Q: The target is an HPr family phosphocarrier protein from Paenibacillaceae: MATKKIVIRLSEDKTIAELGKILTGFNSEVMIKKNEGVHYKEANLKSILGLINLRLNNGDGVTIEGVGEEAEEAVEVVATFLGGTR

The starting design is a 92-residue minibinder: DEEDEKEEILKIIKNYIKELEKLLKEIEEKVDDKEVIEDVKFGVDYLKEEYVIVVEDGGNVKKEFIERIKDEAEAFKKYIEKILEKAEEENQ

Predicted structure:
């Protein structure tokens, strides 16, 4: 299990929908968690309704969590995409 | 065989996407809430992107992933249909 905490910073030319393409390269389950104090919301990145329910916005602090053989790499790639370090 | 099953599921997904594009137009006409419109656009765009990826990668994609896309498309269609049903009731 791999985890990484980030703040979402998507540039205007990127969308969360592009994550589906990124994730096809990995055999890992990747979850995104948004902490709201006493409890948190979470969604699998391949779940359209889950992502809508989270309502991810720039500035949101989230935890990226991966499980599987390539979890560390998958988490890093997703975190970089969402965190906009470039 | 597994390749024939994948092709059949992809046809089902393609049909869902066509239906979802029509439903998006209905959402844009009948729903005033911009956040709802953007949610529906997000989901339609997400499914179209995943469909293109699977079609372009050919037989390298596992059947289970393709089945998940179909299940997500079906669930998303039901989600949109409920929104439209509510909008029709409010307009009466």
């Amino acid at each position: 299990m791999a985890t990484k905490k980030i703040v979402i910073r998507l540039s205007e030319d990127k969308t969360i929908a592009e994550l589906g393409k990124i994730l096809t390269g990995f055999n890992s389950e990747v979850m995104i968690k948004k902490n709201e104090g006493v409890h948190y919301k979470e969604a699998n990145l391949k779940s359209i309704l889950g992502l809508i329910n989270l309502r991810l916005n720039n500035g949101d602090g989230v935890t990226i969590e991966g499980v599987g053989e390539e979890a560390e790499e998958a988490v890093e790639v997703v975190a970089t995409f969402l965190g906009g370090t470039r | 065989d597994e390749e024939d099953e994948k092709e059949e599921i992809l046809k089902i997904i393609k049909n869902y996407i066509k239906e979802l594009e029509k439903l998006l137009k209905e959402i844009e006409e009948k729903v005033d809430d911009k956040e709802v419109i953007e949610d529906v656009k997000f989901g339609v765009d997400y499914l179209k992107e995943e469909y293109v990826i699977v079609v372009e990668d050919g037989g390298n994609v596992k059947k289970e992933f393709i089945e998940r896309i179909k299940d997500e498309a079906e669930a998303f269609k039901k989600y949109i249909e409920k929104i439209l049903e509510k909008a029709e009731e409010e307009n009466q």

How does it sit?

A: Every structure and binding outcome here comes from assessing computer-built interfaces, not from measurement. The binder's second helix lays Phe42 and Tyr46 on a hydrophobic patch including target Ile48, Leu51 and Ile52, while its Glu35 and Asp39 pair with target Arg55. Its third helix covers target Thr24 and Lys46 through Leu49.

Q: Each step edits the best binder so far, the incumbent. Asp39 touches target Ile52 as well as Arg55. Does aspartate 39 to leucine strengthen binding?

A: No, predicted binding weakens, and no reliable pose emerges. Losing the charge may contribute, or leucine's branched shape may fit poorly.

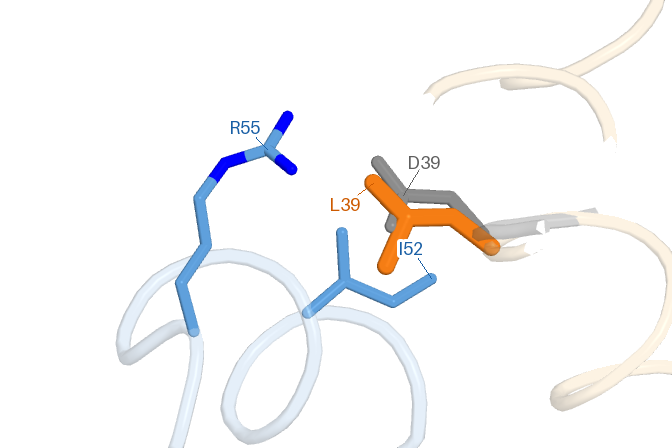
Aspartate 39 to leucine near target Ile52 and Arg55, with the old side chain gray, the new orange and target residues blue. These views use one predicted model apiece and draw its polar contacts as dashes; a bond that most other predictions lack is treated as absent in the text.

Q: Arg68 hydrogen-bonds to target Asn44 and rests against Lys46. Arginine 68 to tryptophan: keep or toss?

A: Either; modelled binding is about the same, so the incumbent stays. Tryptophan meets target Gly20 and Lys46, bonding to the latter's backbone, but losses elsewhere, including binder Glu35's salt bridge, may offset that.

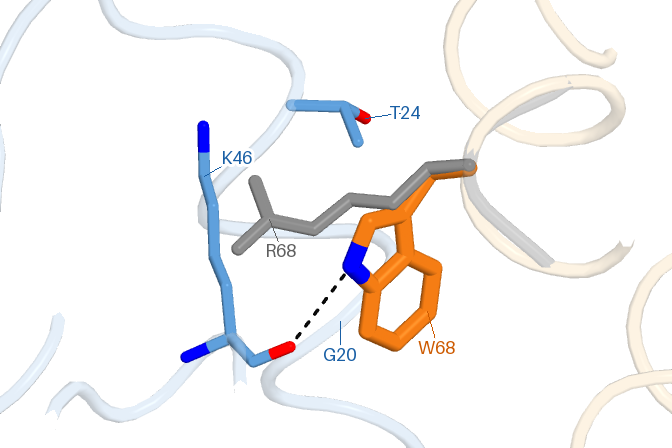
Arginine 68 to tryptophan near target Gly20, Thr24 and Lys46.

Q: Phe42 lies against target Ile16, Leu51 and Ile52. Say whether phenylalanine 42 to methionine hurts or helps.

A: It hurts predicted binding and leaves the pose uncertain. This patch may prefer a rigid ring to a flexible chain.

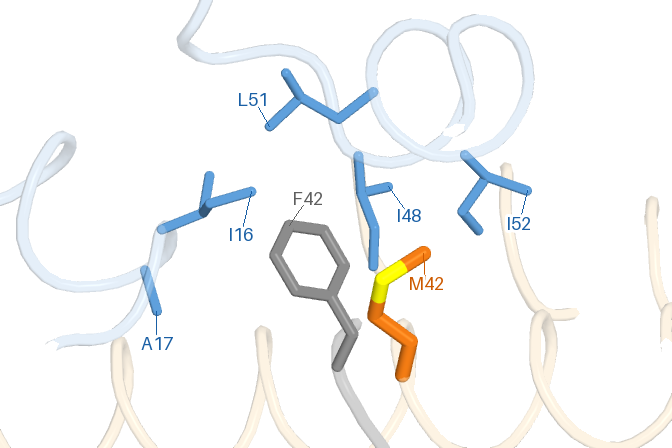
Phenylalanine 42 to methionine near target Ile16, Leu51 and Ile52.

Q: Glu49 grazes target Ala17; binder Glu72 contacts target Ser47 and Ile48, bonding to the latter's backbone. Is it correct that phenylalanine 42 to tryptophan, glutamate 49 to asparagine and glutamate 72 to isoleucine together outperform the incumbent?

A: No, the variant is predicted to underperform badly, with no dependable pose. Tryptophan may crowd the patch, and isoleucine's side chain cannot hydrogen-bond, but neither effect is isolated.

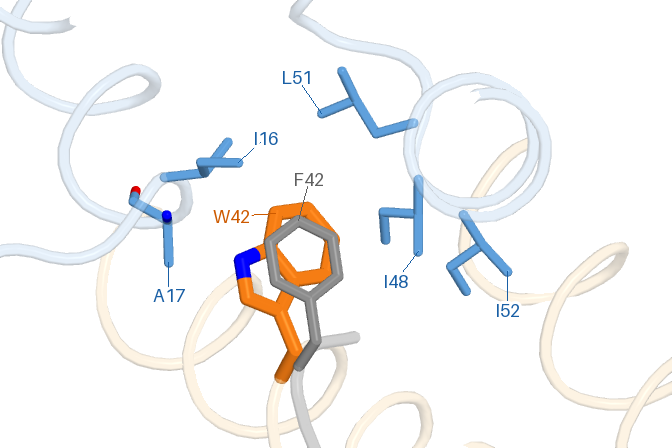
Phenylalanine 42 to tryptophan near target Ile16, Leu51 and Ile52.

Q: Does glutamate 72 to tyrosine alone, at that same backbone contact, strengthen binding?

A: No, computed binding gets far weaker, and the pose is unresolved. A bulky ring probably cannot reproduce the bond to target Ile48.

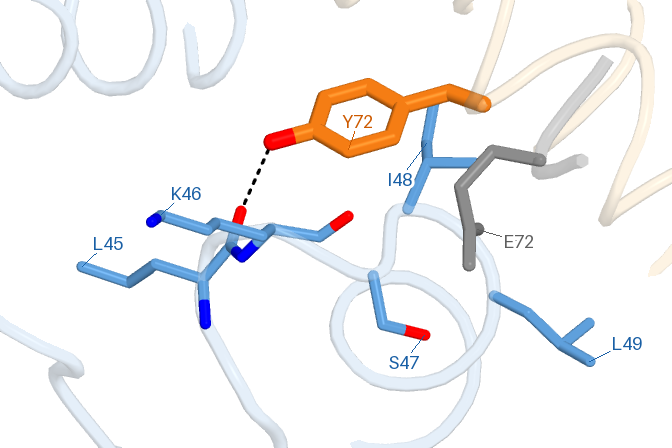
Glutamate 72 to tyrosine near target Ser47, Ile48 and Leu49.

Q: Glu49 only brushes target Ala17, and binder Glu64 has no steady contact. Glutamate 49 to aspartate with glutamate 64 to lysine: keep or toss?

A: Keep both; predicted binding improves. Asp49 settles against target Thr15, and Lys64 skims target Asn27. Binder Glu50 and Ile53 also reach target Ala17, suggesting better seating, though either edit could be responsible.

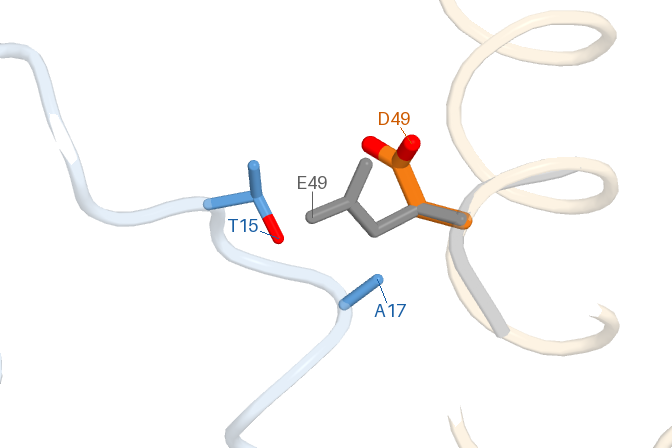
Glutamate 49 to aspartate near target Thr15 and Ala17.

Q: Arg68 and Glu72 bond to the target backbone at Lys46 and Ile48 respectively; binder Val55 makes no lasting contact. Do valine 55 to leucine, arginine 68 to tryptophan and glutamate 72 to glutamine hurt or help?

A: They help in the prediction, and all carry forward. Both backbone bonds persist, Trp68 also covers target Gly20 and Thr24, and Leu55 stays off the interface. Binder Glu38 takes over Glu35's salt bridge. Tryptophan alone made little difference earlier, so the gain may depend on the other edits or the changed background.

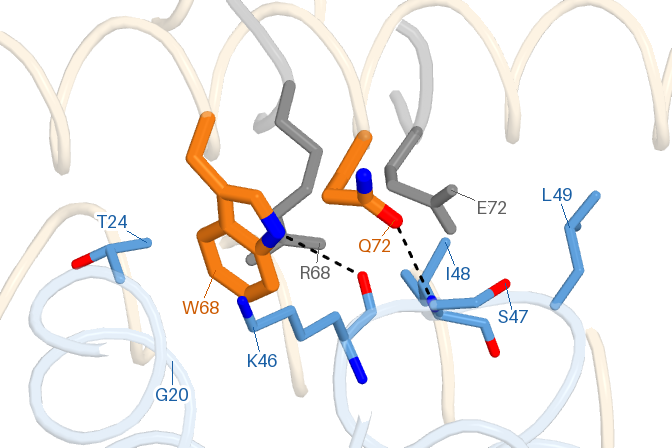
Arginine 68 to tryptophan and glutamate 72 to glutamine near target Gly20, Thr24, Lys46 and Ile48.

Q: Glu35 now has a backbone hydrogen bond with target Arg55. Is it correct that glutamate 35 to glutamine beats the incumbent?

A: No, computed performance is on par, so glutamate stays. Gln35 leans on target Arg55 while binder Glu38's salt bridge disappears, suggesting that pairing adds little.

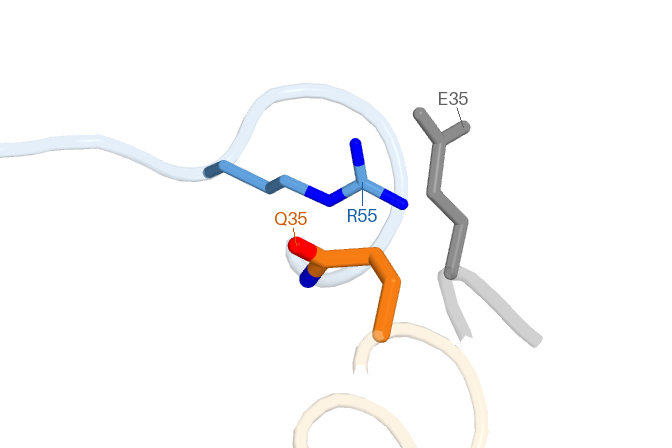
Glutamate 35 to glutamine near target Arg55.

Q: Gly43 grazes target Ile48 and Ile52, and binder Phe65 covers target Gly20, Lys21 and Thr24. Do glutamate 35 to leucine, glycine 43 to asparagine and phenylalanine 65 to leucine strengthen binding?

A: No, expected binding is far weaker, without a trustworthy pose. Asparagine may crowd the hydrophobic patch, or the lost ring may matter; the causes cannot be separated.

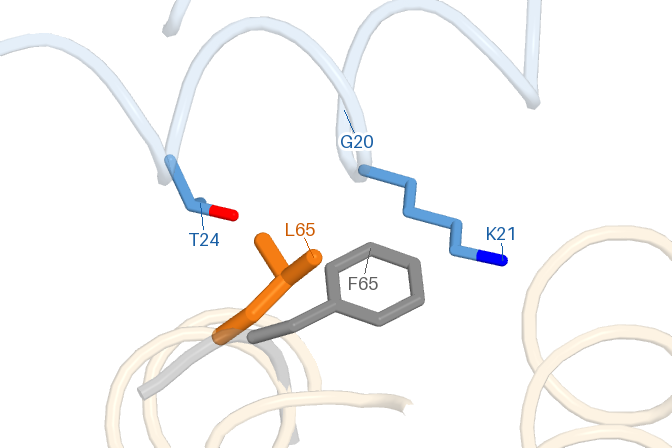
Phenylalanine 65 to leucine near target Gly20, Lys21 and Thr24.

Q: Glu50 touches target Ala17, and binder Phe76 sits on target Ile48 and Ile52. Glutamate 35 to glutamine, glutamate 50 to glutamine and phenylalanine 76 to tyrosine: keep or toss?

A: Toss; predicted binding worsens sharply, and the placement is unclear. Gln35 was harmless alone, so suspicion falls on the others, perhaps on burying tyrosine's hydroxyl among hydrophobic side chains.

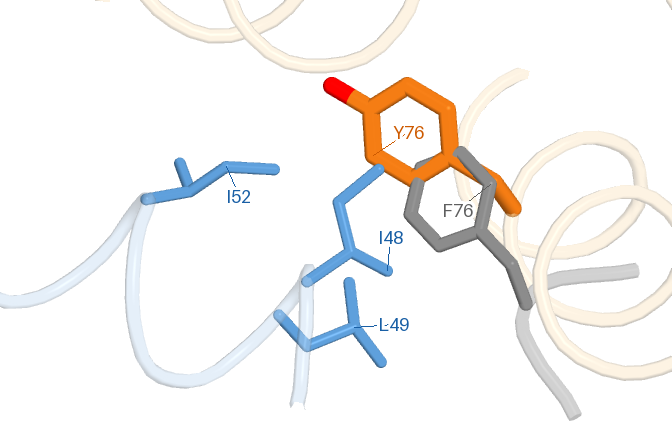
Phenylalanine 76 to tyrosine near target Ile48, Leu49 and Ile52.

Q: Asp57, in a binder loop, forms a salt bridge with target Lys21, and Trp68 spans target Gly20, Thr24 and Lys46. Say whether aspartate 57 to glutamate with tryptophan 68 to tyrosine hurts or helps.

A: It helps modelled binding, and both join the incumbent. Tyr68 preserves tryptophan's contacts, while Glu57 keeps the bridge and also lies along target Lys21. Its longer reach may help, though neither edit is tested alone.

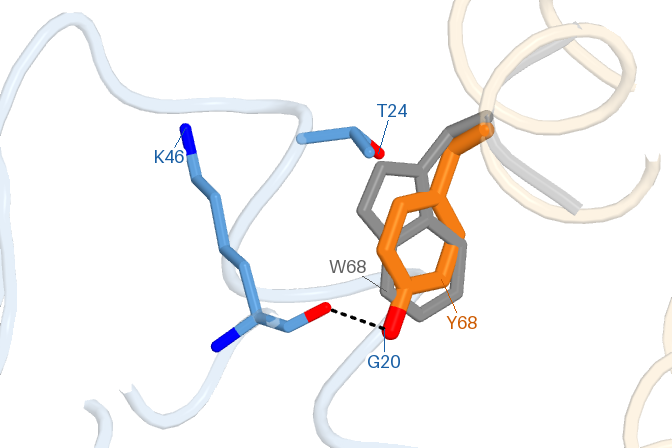
Tryptophan 68 to tyrosine near target Gly20, Thr24 and Lys46.

Q: Phe76 still contacts target Ile48 and Ile52. Is it correct that phenylalanine 76 to leucine outperforms the incumbent?

A: No, they are predicted to be level, so phenylalanine remains. Leucine holds only target Ile48, suggesting a smaller hydrophobic group suffices.

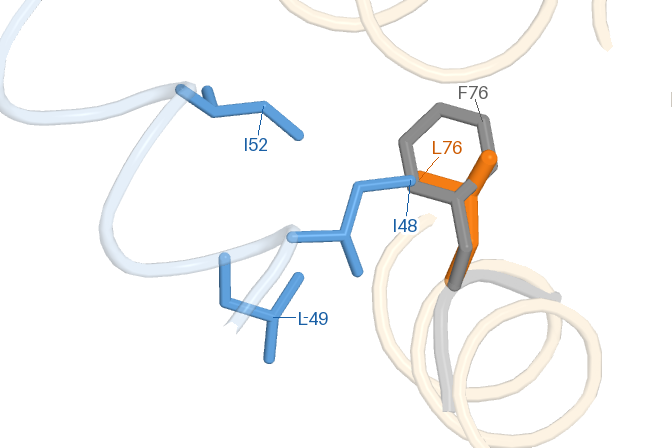
Phenylalanine 76 to leucine near target Ile48, Leu49 and Ile52.

Q: Asp39 retains its original contacts, and Tyr68 bonds to target Lys46's backbone. Does aspartate 39 to methionine with tyrosine 68 to phenylalanine strengthen binding?

A: No, computed binding stays about the same, and neither is adopted. Both keep their packing but lose their polar bonds. Those bonds may be dispensable, or offset by new contacts such as binder Phe42 against target Arg55.

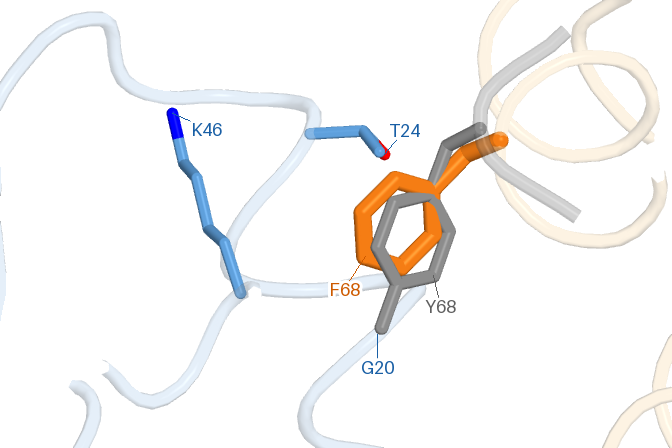
Tyrosine 68 to phenylalanine near target Gly20, Thr24 and Lys46.

Q: Glu50 rests on target Ala17. Glutamate 50 to leucine: keep or toss?

A: Keep; predicted binding improves. Leu50 touches the same alanine, whose methyl group probably suits a hydrophobic neighbour better than a charged one.

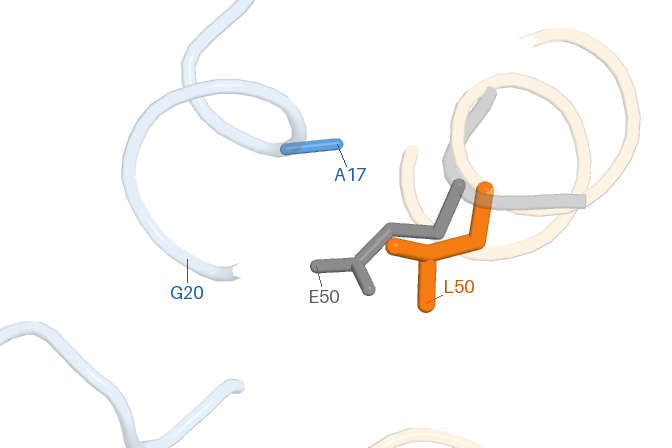
Glutamate 50 to leucine near target Ala17 and Gly20.

Q: Binder Ile17 and Lys63 lack steady contacts, while Tyr68 covers target Gly20, Thr24 and Lys46. Do isoleucine 17 to leucine, lysine 63 to leucine and tyrosine 68 to tryptophan hurt or help?

A: Neither, by prediction, so the incumbent stands. The leucines stay off the interface and tryptophan repeats tyrosine's contacts, which probably explains the tie.

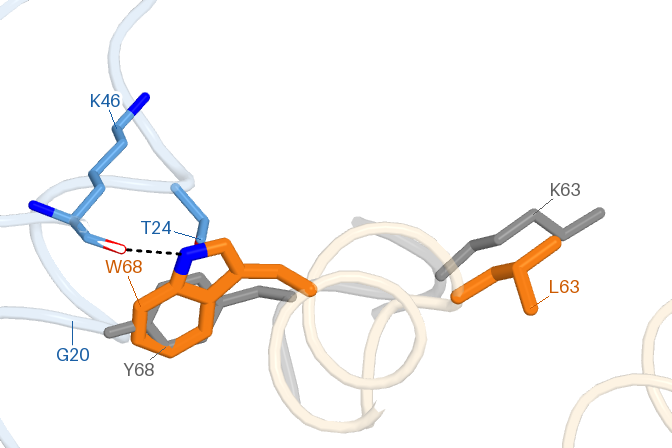
Tyrosine 68 to tryptophan and lysine 63 to leucine, with target Gly20, Thr24 and Lys46.

Q: Gly43 lightly brushes target Ile48 and Ile52. Is it correct that glycine 43 to alanine outperforms the incumbent?

A: No, it is predicted to underperform. Alanine grazes only target Ile48; binder Phe76 loses that residue, and Glu35 loses target Arg55. Even a methyl group may disturb the seating here.

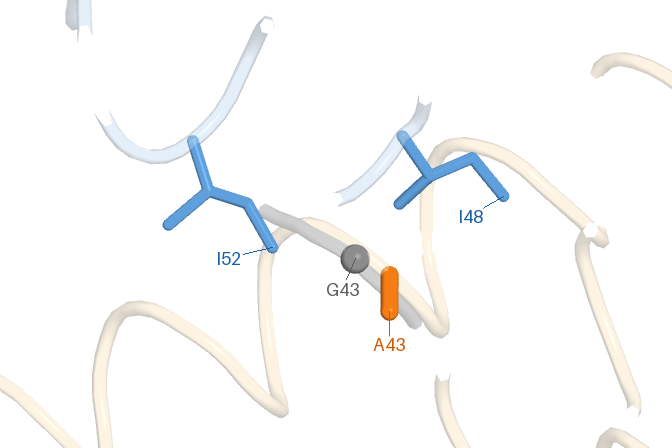
Glycine 43 to alanine near target Ile48 and Ile52.

Q: Which design comes out best?

A: The one carrying Asp49, Leu50, Leu55, Glu57, Lys64, Tyr68 and Gln72. It has a confidently modelled interface and is predicted to bind far better than the start: DEEDEKEEILKIIKNYIKELEKLLKEIEEKVDDKEVIEDVKFGVDYLKDLYVIVLEEGGNVKKKFIEYIKDQAEAFKKYIEKILEKAEEENQ

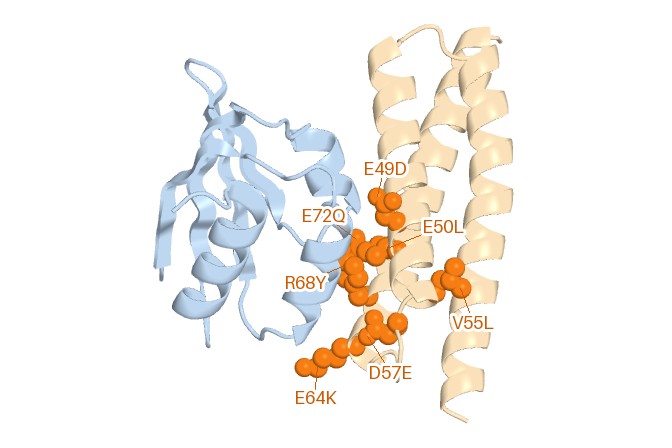
The final complex, with the target pale blue, the binder pale orange and side chains that differ from the start as orange spheres.

Q: What does this target want from a binder?

A: The predictions favor a hydrophobic centre, with binder Phe42, Tyr46, Phe76 and Tyr79 covering target Ile48, Leu49, Leu51 and Ile52, and binder Gly43 leaving room. Leucine also serves at 76.

Around that centre, they favor leucine at 50 against target Ala17, an aromatic ring at 68 over target Gly20, Thr24 and Lys46, and a slender polar side chain at 72 bonding to target Ile48's backbone. Asp49 by target Thr15 and Glu57 by target Lys21 each belong to a favorable pair of edits, while individual salt bridges to target Arg55 appear negotiable.

In the binder, they disfavor enlarging Gly43, methionine at 42, leucine at 39 and especially tyrosine at 72.